# Mutating a minibinder against a Bacteroides family 88 glycosyl hydrolase

The target was a family 88 glycosyl hydrolase from Bacteroides, possibly a single domain of it. Its site consisted mostly of strands, with aromatic and aliphatic side chains among polar and charged ones.

Target sequence: MVDGKTQSAGSEAKAIVLRKEFTEEKDLFSIDYTSAYSTPNLDKLIRTFVYDRQGEGSFTVSDEFTADTPIRFETAITTQADWKVLDDTRLLLTSGTEQMIVNIEASGKVAFTSETIEVNAPAYTRIGIALKEQSEKGYIRLKMQAKQL

Starting 66-residue binder: MTFLERFVIQNMAAKLGEMLGPNYSVESSDDSVRVIRKDDDDDYEILRVSPDGKDFEFDEDFELIL

The two are predicted to dock like this:
């Protein structure tokens, strides 16, 4: 979400692939999705996905933005797992006997919210991760890795 | 499938649906996410994510939108 809004672009929204690199060990792609939002103050919004298959694997989603005025920025993860906040930079997700750590790197301190979405069966949780302070430039990077019990 | 692989499927589908405009649809299954560009005559698969098949794959046609 940008300034507390979800995407609102009409039929002219376009995602622009900026970079792609696919190997046996790692996939990376980076997308400019600025046009998904109709807020005129947003200058650039780029999401980068990295799926690294080495070891037990990791999945990284990074968002970076620039804007003409300070904006509010929030990213999210979607899960049916149990979850809890370990500290300001880590979440723990638990699915049966499996666990995953979400490591958070950000340009400022973050706040967490949760919402249960019941339109699908089964229901799932949206965990919101938002920069506490508005800014003209910032980022949130989420790295998901398996954790042994 | 591992928890991480299931997480990738679910979150890639959600995030791609958030990022793409109305000319695209995002379809998910137990082990993959597909992004389809709609056209009057044909639908084109432009991206496939398959963590347990160890692939993120762009269809070559995805580059024609840039």
């Amino acid at each position: 979400m940008v300034d507390g809004k979800t995407q609102s672009a009409g039929s002219e929204a376009k995602a622009i692939v900026l970079r792609k690199e696919f190997t046996e060990e790692k996939d990376l792609f980076s997308i400019d999705y600025t046009s998904a939002y109709s807020t005129p103050n947003l200058d650039k919004l780029i999401r980068t996905f990295v799926y690294d298959r080495q070891g037990e694997g990791s999945f990284t989603v990074s968002d970076e933005f620039t804007a003409d005025t300070p904006i509010r920025f929030e990213t999210a993860i979607t899960t049916q797992a149990d979850w809890k906040v370990l500290d300001d930079t880590r979440l723990l997700l638990t699915s049966g006997t499996e666990q995953m750590i979400v490591n958070i790197e950000a340009s400022g301190k973050v706040a967490f919210t949760s919402e249960t979405i019941e339109v699908n069966a089964p229901a799932y949780t949206r965990i919101g991760i938002a920069l506490k302070e508005q800014s003209e430039k910032g980022y949130i990077r989420l790295k998901m890795q398996a954790k042994q019990l | 499938m591992t928890f991480l692989e299931r997480f990738v499927i679910q979150n890639m589908a959600a995030k791609l649906g958030e990022m793409l405009g109305p000319n695209y649809s995002v379809e998910s299954s137990d082990d993959s996410v597909r992004v389809i560009r709609k056209d009057d005559d044909d639908d084109y698969e432009i991206l496939r994510v398959s963590p347990d098949g160890k692939d993120f794959e762009f269809d070559e046609d995805f580059e024609l939108i840039l």

Every structure and every effect on binding described here came from computation, not experiment.

## 1. Leucine 4 to phenylalanine, proline 51 to arginine

Leu4, on the binder's first helix, rested against target Gly57, Ser58, Met100 and Met144, while loop residue Pro51 touched target Tyr51. The variant was predicted to lose affinity, so the start remained the running best. Phe4 reached additional target residues, but Arg51 found no stable partner, and binder Phe7 left target Phe59. The larger ring may have crowded its neighbors.

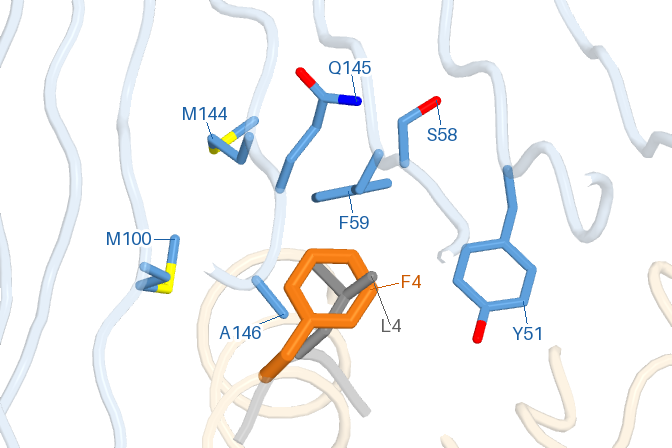
Leucine 4 to phenylalanine, old side chain gray and new orange, with target residues including Phe59, Met100 and Met144 in blue. Throughout, dashed lines are the polar contacts of just the one model drawn; a bond that most other predictions lack is treated as absent in the text.

## 2. Glutamine 10 to arginine, isoleucine 65 to leucine

Helix residue Gln10 lay against target Thr78, and Ile65, in the binder's tail, had no lasting contact. Once both mutations were introduced, the modelled interaction strengthened, and both were kept. Arg10 retained Thr78 and hydrogen-bonded to target Gln80, while Leu65 stayed free. Arginine's reach toward this polar patch seemed the likelier cause, although it was not tested alone.

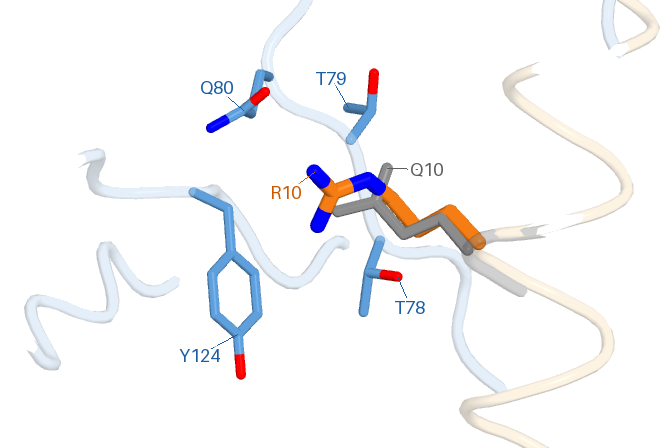
Glutamine 10 to arginine, beside target Thr78, Thr79 and Gln80.

## 3. Leucine 65 to proline, leucine 66 to phenylalanine

Binder Leu65 lacked a regular partner, and Leu66 grazed target Gly10 and Ser11. The variant's affinity was estimated to be lower than that of the running best. Phe66 met target Lys14, while Pro65 only brushed that loop. Proline's rigid backbone may have restricted the tail.

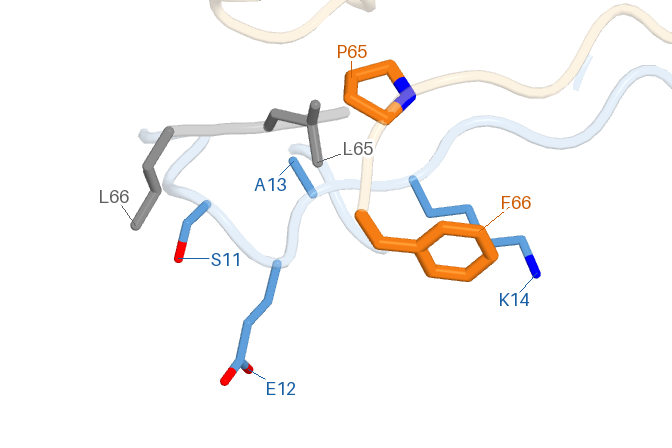
Leucine 65 to proline and leucine 66 to phenylalanine near target Ala13 and Lys14, with the old binder laid onto the new pose.

## 4. Leucine 4 to phenylalanine, aspartate 59 to glutamate, leucine 65 to valine

Binder Leu4 sat against target Met100 and Met144, whereas Asp59 and Leu65 were unengaged. In silico, these mutations left affinity about the same, and none was kept. Phe4 added contacts including target Phe59, and Glu59 and Val65 made glancing ones. Binder Arg6 lost its bonds to target Ser95 and Glu98, perhaps offsetting the extra packing.

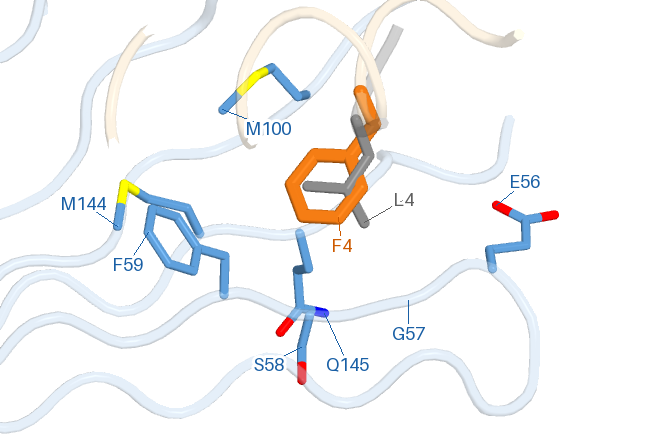
Leucine 4 to phenylalanine, among target Ser58, Phe59, Met100 and Met144.

## 5. Proline 51 to valine, phenylalanine 56 to serine, phenylalanine 58 to tyrosine

In the running best, Pro51's backbone bonded to target Arg53, Phe56 had no persistent contact, and strand residue Phe58 covered target Val17, Phe22 and Phe29. With these mutations, the prediction was tighter binding, and all three were carried forward.

Val51 kept the backbone bond, and Tyr58 traded target Phe29 for Lys20. Ser56 touched target Phe22 and hydrogen-bonded to Asp27 and Arg53. A small hydroxyl plausibly suited that charged edge better than a phenyl ring, though its contribution was not isolated.

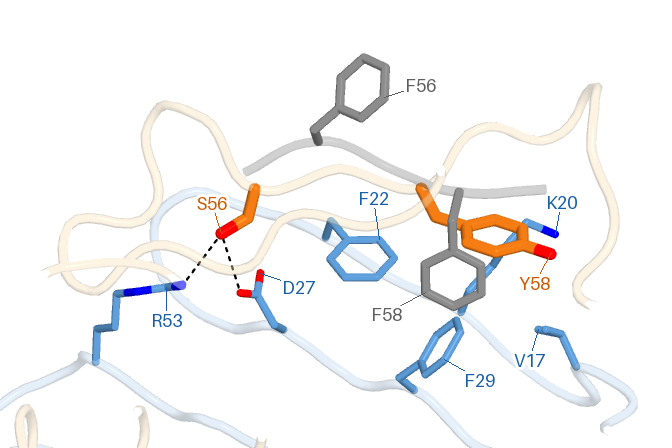
Phenylalanine 56 to serine and phenylalanine 58 to tyrosine, with target Lys20, Phe22, Asp27 and Arg53.

## 6. Glutamate 5 to glutamine, glycine 53 to glutamate, glutamate 60 to arginine

Binder Glu5 skimmed target Tyr51, Gly53 lay near target Glu24, and Glu60 leaned on target Lys20. The computed outcome was flat for binding, so the running best stood. Gln5 changed little, Glu53 settled against Glu24, and Arg60 let go of Lys20. Small peripheral gains and losses may have cancelled.

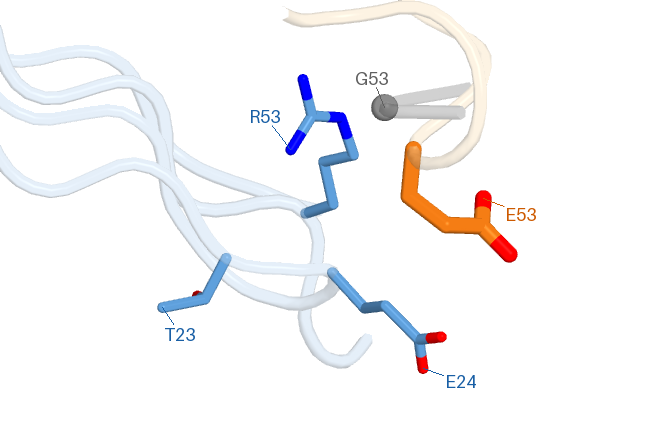
Glycine 53 to glutamate, near target Thr23, Glu24 and Arg53.

## 7. Lysine 15 to arginine, leucine 64 to asparagine

Helix residue Lys15 lay across target Arg47, Phe49 and Val61, hydrogen-bonding to Thr75 and the Ala76 backbone. Binder Leu64 touched target Ala15 and Val17. The variant was predicted to roughly keep the affinity of the running best and was not adopted. Arg15 preserved the Ala76 bond, while Asn64 scarcely reached Ala15. Another long, positive hydrogen-bond donor could apparently stand in for lysine.

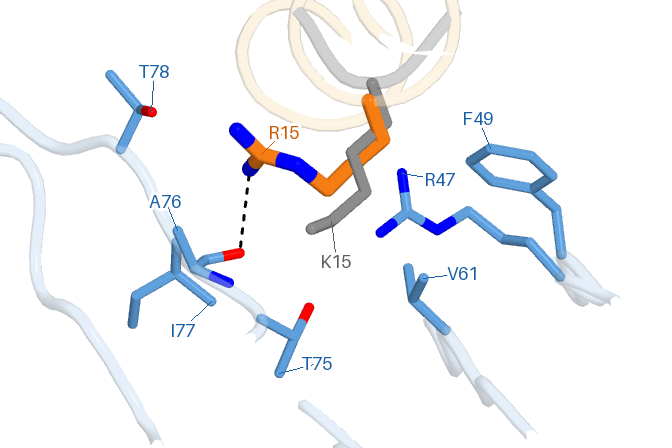
Lysine 15 to arginine, with target Arg47, Phe49, Thr75 and Ala76.

## 8. Phenylalanine 7 to leucine, serine 50 to tyrosine

Helix residue Phe7 occupied a hydrophobic patch of target Phe59, Ile77, Leu93, Met100 and Met144. Strand residue Ser50 bonded through its backbone to target Arg53. Once both were mutated, the predicted interaction strengthened, making this the running best.

Leu7 retained only Leu93, and Tyr50 kept the backbone bond, so their own contacts did not explain the gain. The binder may have reseated, since its Asn11 gained a hydrogen bond to target Thr78, and its Leu4 and Val51 met target Tyr51.

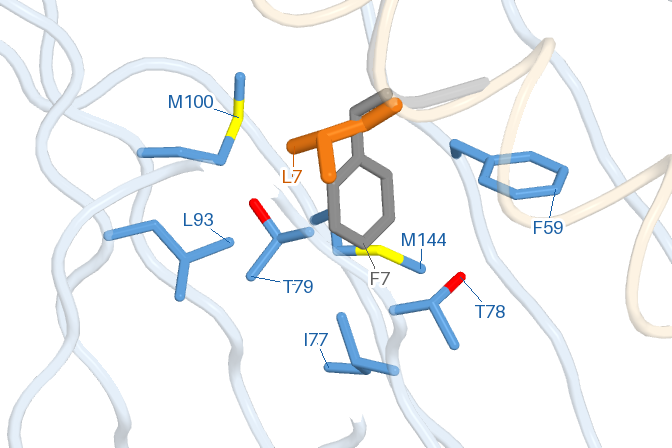
Phenylalanine 7 to leucine, among target Phe59, Ile77, Leu93 and Met100.

## 9. Lysine 15 to glutamate, valine 49 to threonine

Binder Lys15 bonded to target Thr75 and Ala76 beside the like-charged Arg47, and Val49 touched target Phe29. Affinity was estimated to be far lower than that of the running best. No reliable pose emerged, leaving the new contacts unknown. Glutamate might look like a partner for Arg47, but it cannot donate lysine's hydrogen bonds. Threonine's polarity may also have been unwelcome beside Phe29.

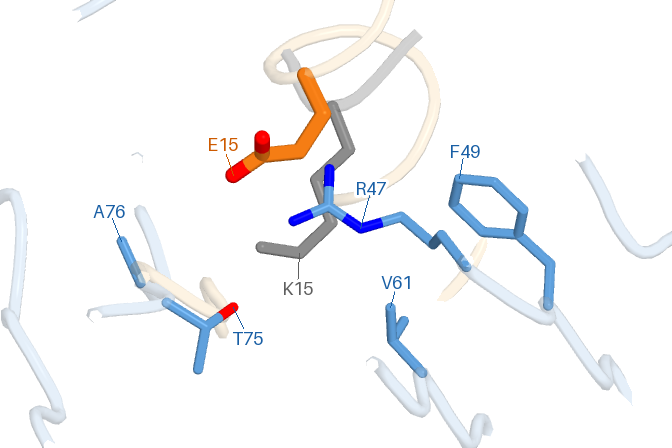
Lysine 15 to glutamate, laid onto the earlier design's pose, near target Arg47, Thr75 and Ala76.

## 10. Methionine 12 to valine, aspartate 55 to lysine, leucine 65 to methionine

Helix residue Met12 contacted target Phe29, Phe49 and Phe59, and binder Asp55 sat near target Glu24. Binder Leu65 by now lay against target Ala15 and Val17, pairing backbones with Ala15. In silico, the mutations lowered affinity. Val12 reached only Phe59, and Met65 shifted to target Lys14. Those losses probably outweighed any charge relief from Lys55, which touched target Phe22 and Thr23.

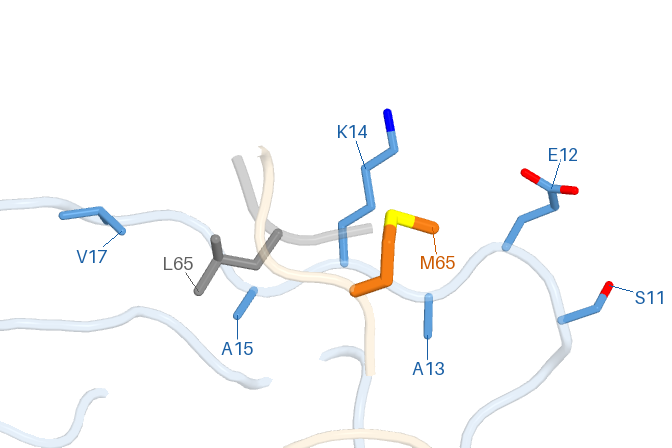
Leucine 65 to methionine, near target Lys14, Ala15 and Val17.

## 11. Leucine 7 to phenylalanine, leucine 64 to asparagine

Binder Leu7 touched target Leu93, and Leu64 hovered around target Ala15. The models showed steady binding with these mutations, and the running best stayed. Phe7 recovered its broad contacts, while Asn64 remained marginal. Either hydrophobic residue thus seemed acceptable at position 7, hinting that Tyr50 had mattered in design 8.

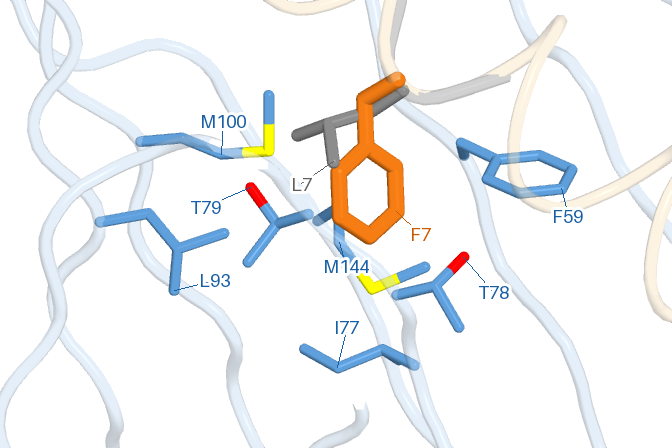
Leucine 7 to phenylalanine, among target Phe59, Ile77, Leu93 and Met144.

## 12. Lysine 15 to glutamine, tyrosine 50 to arginine

Binder Lys15 donated hydrogen bonds to target Thr75 and Ala76, and Tyr50's backbone held target Arg53. The computed outcome was strongly negative for binding. Gln15 kept the packing and the Ala76 bond but lost Thr75, while Arg50 kept the backbone bond. Losing lysine's charged tip was a plausible cause, as was adding positive charge near Arg53.

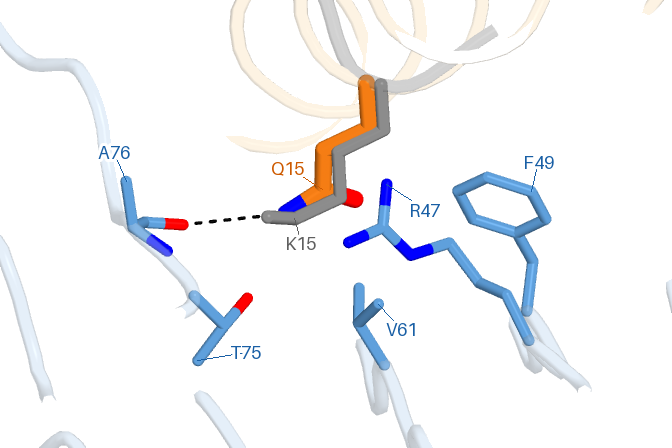
Lysine 15 to glutamine, with target Arg47, Val61, Thr75 and Ala76.

## 13. Leucine 7 to tyrosine, methionine 12 to valine

Binder Leu7 met target Leu93, and Met12 spanned the target's phenylalanine cluster. The variant was predicted to lose a great deal of affinity. Tyr7 moved against target Phe59, Met100 and Met144, Val12 fell short of target Phe29, and binder Arg10 lost its packing. A hydroxyl in greasy surroundings and a shortened side chain could both have hurt.

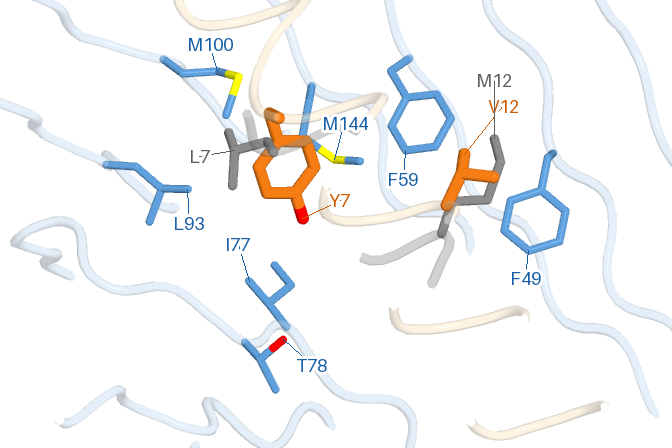
Leucine 7 to tyrosine and methionine 12 to valine, with target Phe49, Phe59, Leu93 and Met100.

## 14. Leucine 7 to lysine, asparagine 11 to glutamine

Binder Leu7 rested on target Leu93, while Asn11 bonded to both the backbone and side chain of target Thr78. Once they were mutated, the modelled interaction weakened sharply. Lys7 lay against target Met100, Gln11 kept only the backbone bond of that pair, and binder Phe3 lost part of its grip. Burying a charge was probably costly, although the longer amide may have contributed.

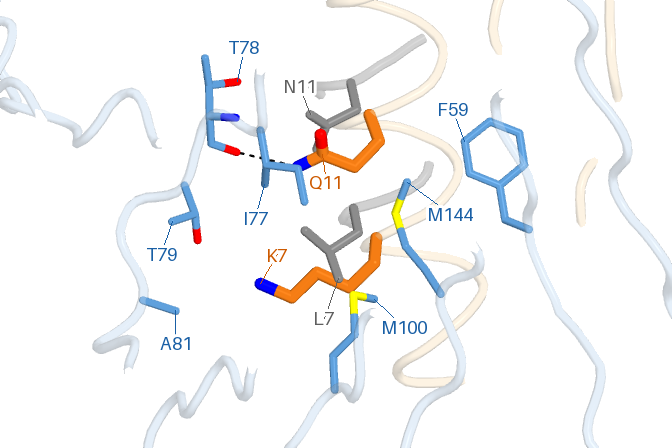
Leucine 7 to lysine and asparagine 11 to glutamine, near target Phe59, Ile77, Thr78 and Met100.

## 15. Glycine 17 to threonine, leucine 65 to tryptophan

Helix residue Gly17 had no consistent partner, and binder Leu65 lay along target Ala15 and Val17. Estimated affinity was lower than that of the running best. Thr17 grazed target Gln7, and Trp65 merely brushed Ala15, without the backbone pairing. Binder Phe62 also lost contacts, suggesting that the bulky indole dislodged the tail.

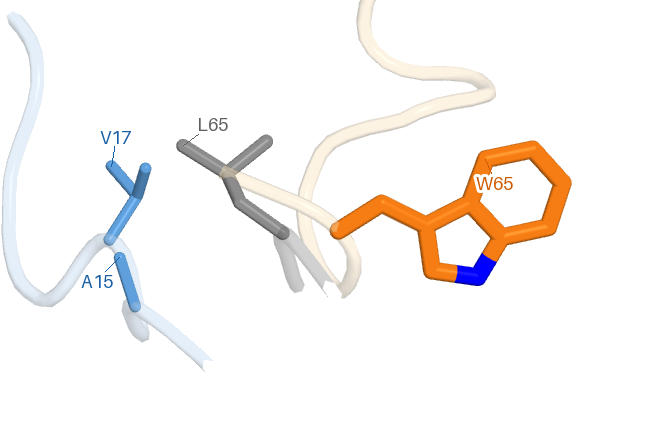
Leucine 65 to tryptophan, beside target Ala15 and Val17.

## 16. Leucine 4 to methionine, leucine 65 to isoleucine

Binder Leu4 contacted target Tyr51, Gly57, Ser58 and Met100, and Leu65 paired with target Ala15. In silico, these mutations lowered affinity greatly. Met4 gave up Tyr51 and Gly57 for target Gln145, Ile65 lost the pairing, and binder Phe62 slipped off target Phe22 and Phe29. Both replacements were hydrophobic, so shape probably mattered at one or both positions.

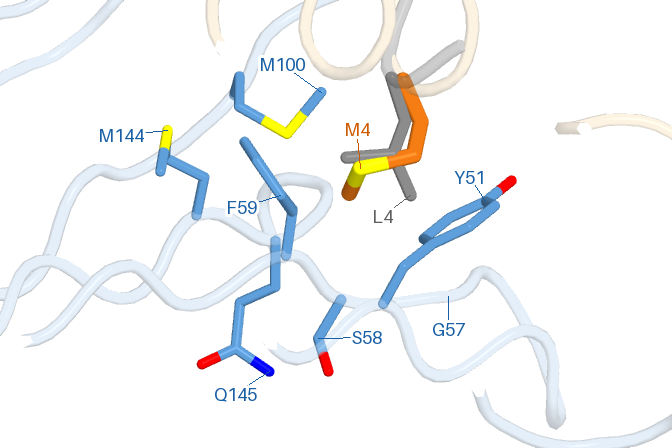
Leucine 4 to methionine, with target Tyr51, Ser58, Met100 and Gln145.

## 17. Lysine 15 to glutamine, leucine 20 to serine, leucine 66 to tyrosine

Binder Lys15 bridged target Thr75 and Ala76, Leu20 skimmed target Ala15, and Leu66 touched target Lys14. With these mutations, the prediction was much looser binding. Ser20 remained peripheral and Tyr66 added target Ala13, but Gln15 lost both hydrogen bonds. Together with designs 9 and 12, this implicated position 15 without isolating it.

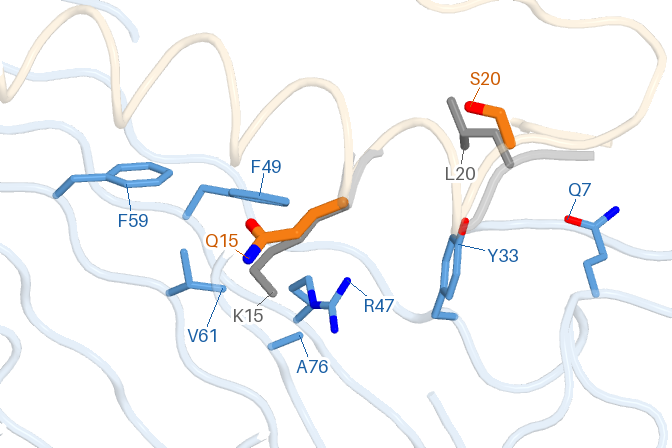
Lysine 15 to glutamine and leucine 20 to serine, with target Gln7, Arg47, Phe49 and Ala76.

## 18. Threonine 2 to serine, glutamate 63 to glutamine, leucine 66 to valine

Binder Thr2 grazed target Glu98, and Leu66 touched target Lys14. Binder Glu63 paired backbones with target Val17 and formed a salt bridge with target Lys20. The computed outcome was negative for binding. Ser2 changed little and Val66 gained a backbone bond to target Ala13, but Gln63 disengaged. Losing the salt bridge and its neighboring backbone bond seemed the likeliest cause.

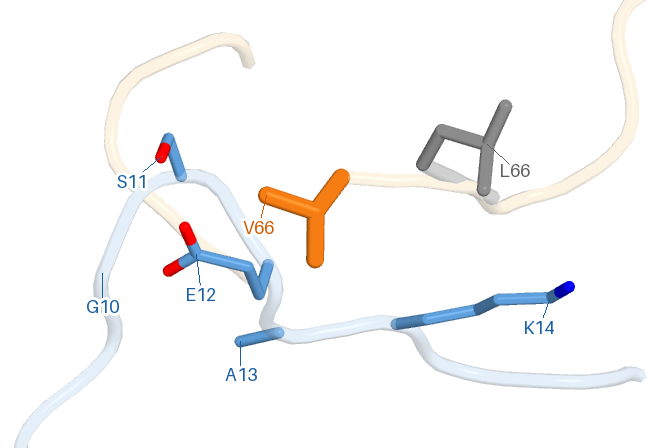
Leucine 66 to valine, near target Ala13 and Lys14.

## What this target wants from a binder

Design 8 was the overall best, with a confidently modelled interface and far better predicted binding than the start. It carried Leu7, Arg10, Tyr50, Val51, Ser56, Tyr58 and Leu65.

Final sequence: MTFLERLVIRNMAAKLGEMLGPNYSVESSDDSVRVIRKDDDDDYEILRVYVDGKDSEYDEDFELLL

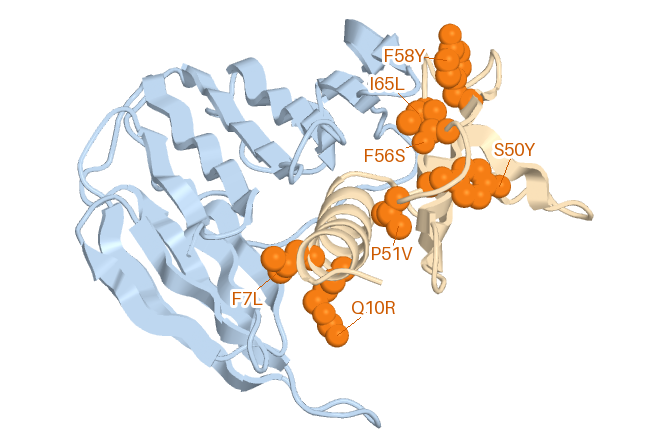
The final complex, target pale blue and binder pale orange, with side chains that differ from the start as orange spheres.

The predictions favored a binder helix with a hydrophobic face: Phe3, Leu4 and leucine or phenylalanine at position 7 around target Leu93 and Met100, with Val8, Met12 and Met19 over the target's aromatic residues. Its polar anchors were Arg6 to target Glu98, Arg10 to target Gln80, Asn11 to target Thr78, and lysine or arginine at position 15 to target Ala76, despite the nearby positive charge.

Beyond the helix, they favored a small polar residue at binder position 56 beside target Asp27 and Arg53, and a tail held by aromatic Phe62, acidic Glu63 and Leu65.

They disfavored designs with glutamate or glutamine at position 15, tyrosine or lysine at 7, valine at 12, or replacements for Glu63 or Leu65 once the tail had docked. Because every design combined mutations, these preferences remained inferences, best supported where they recurred.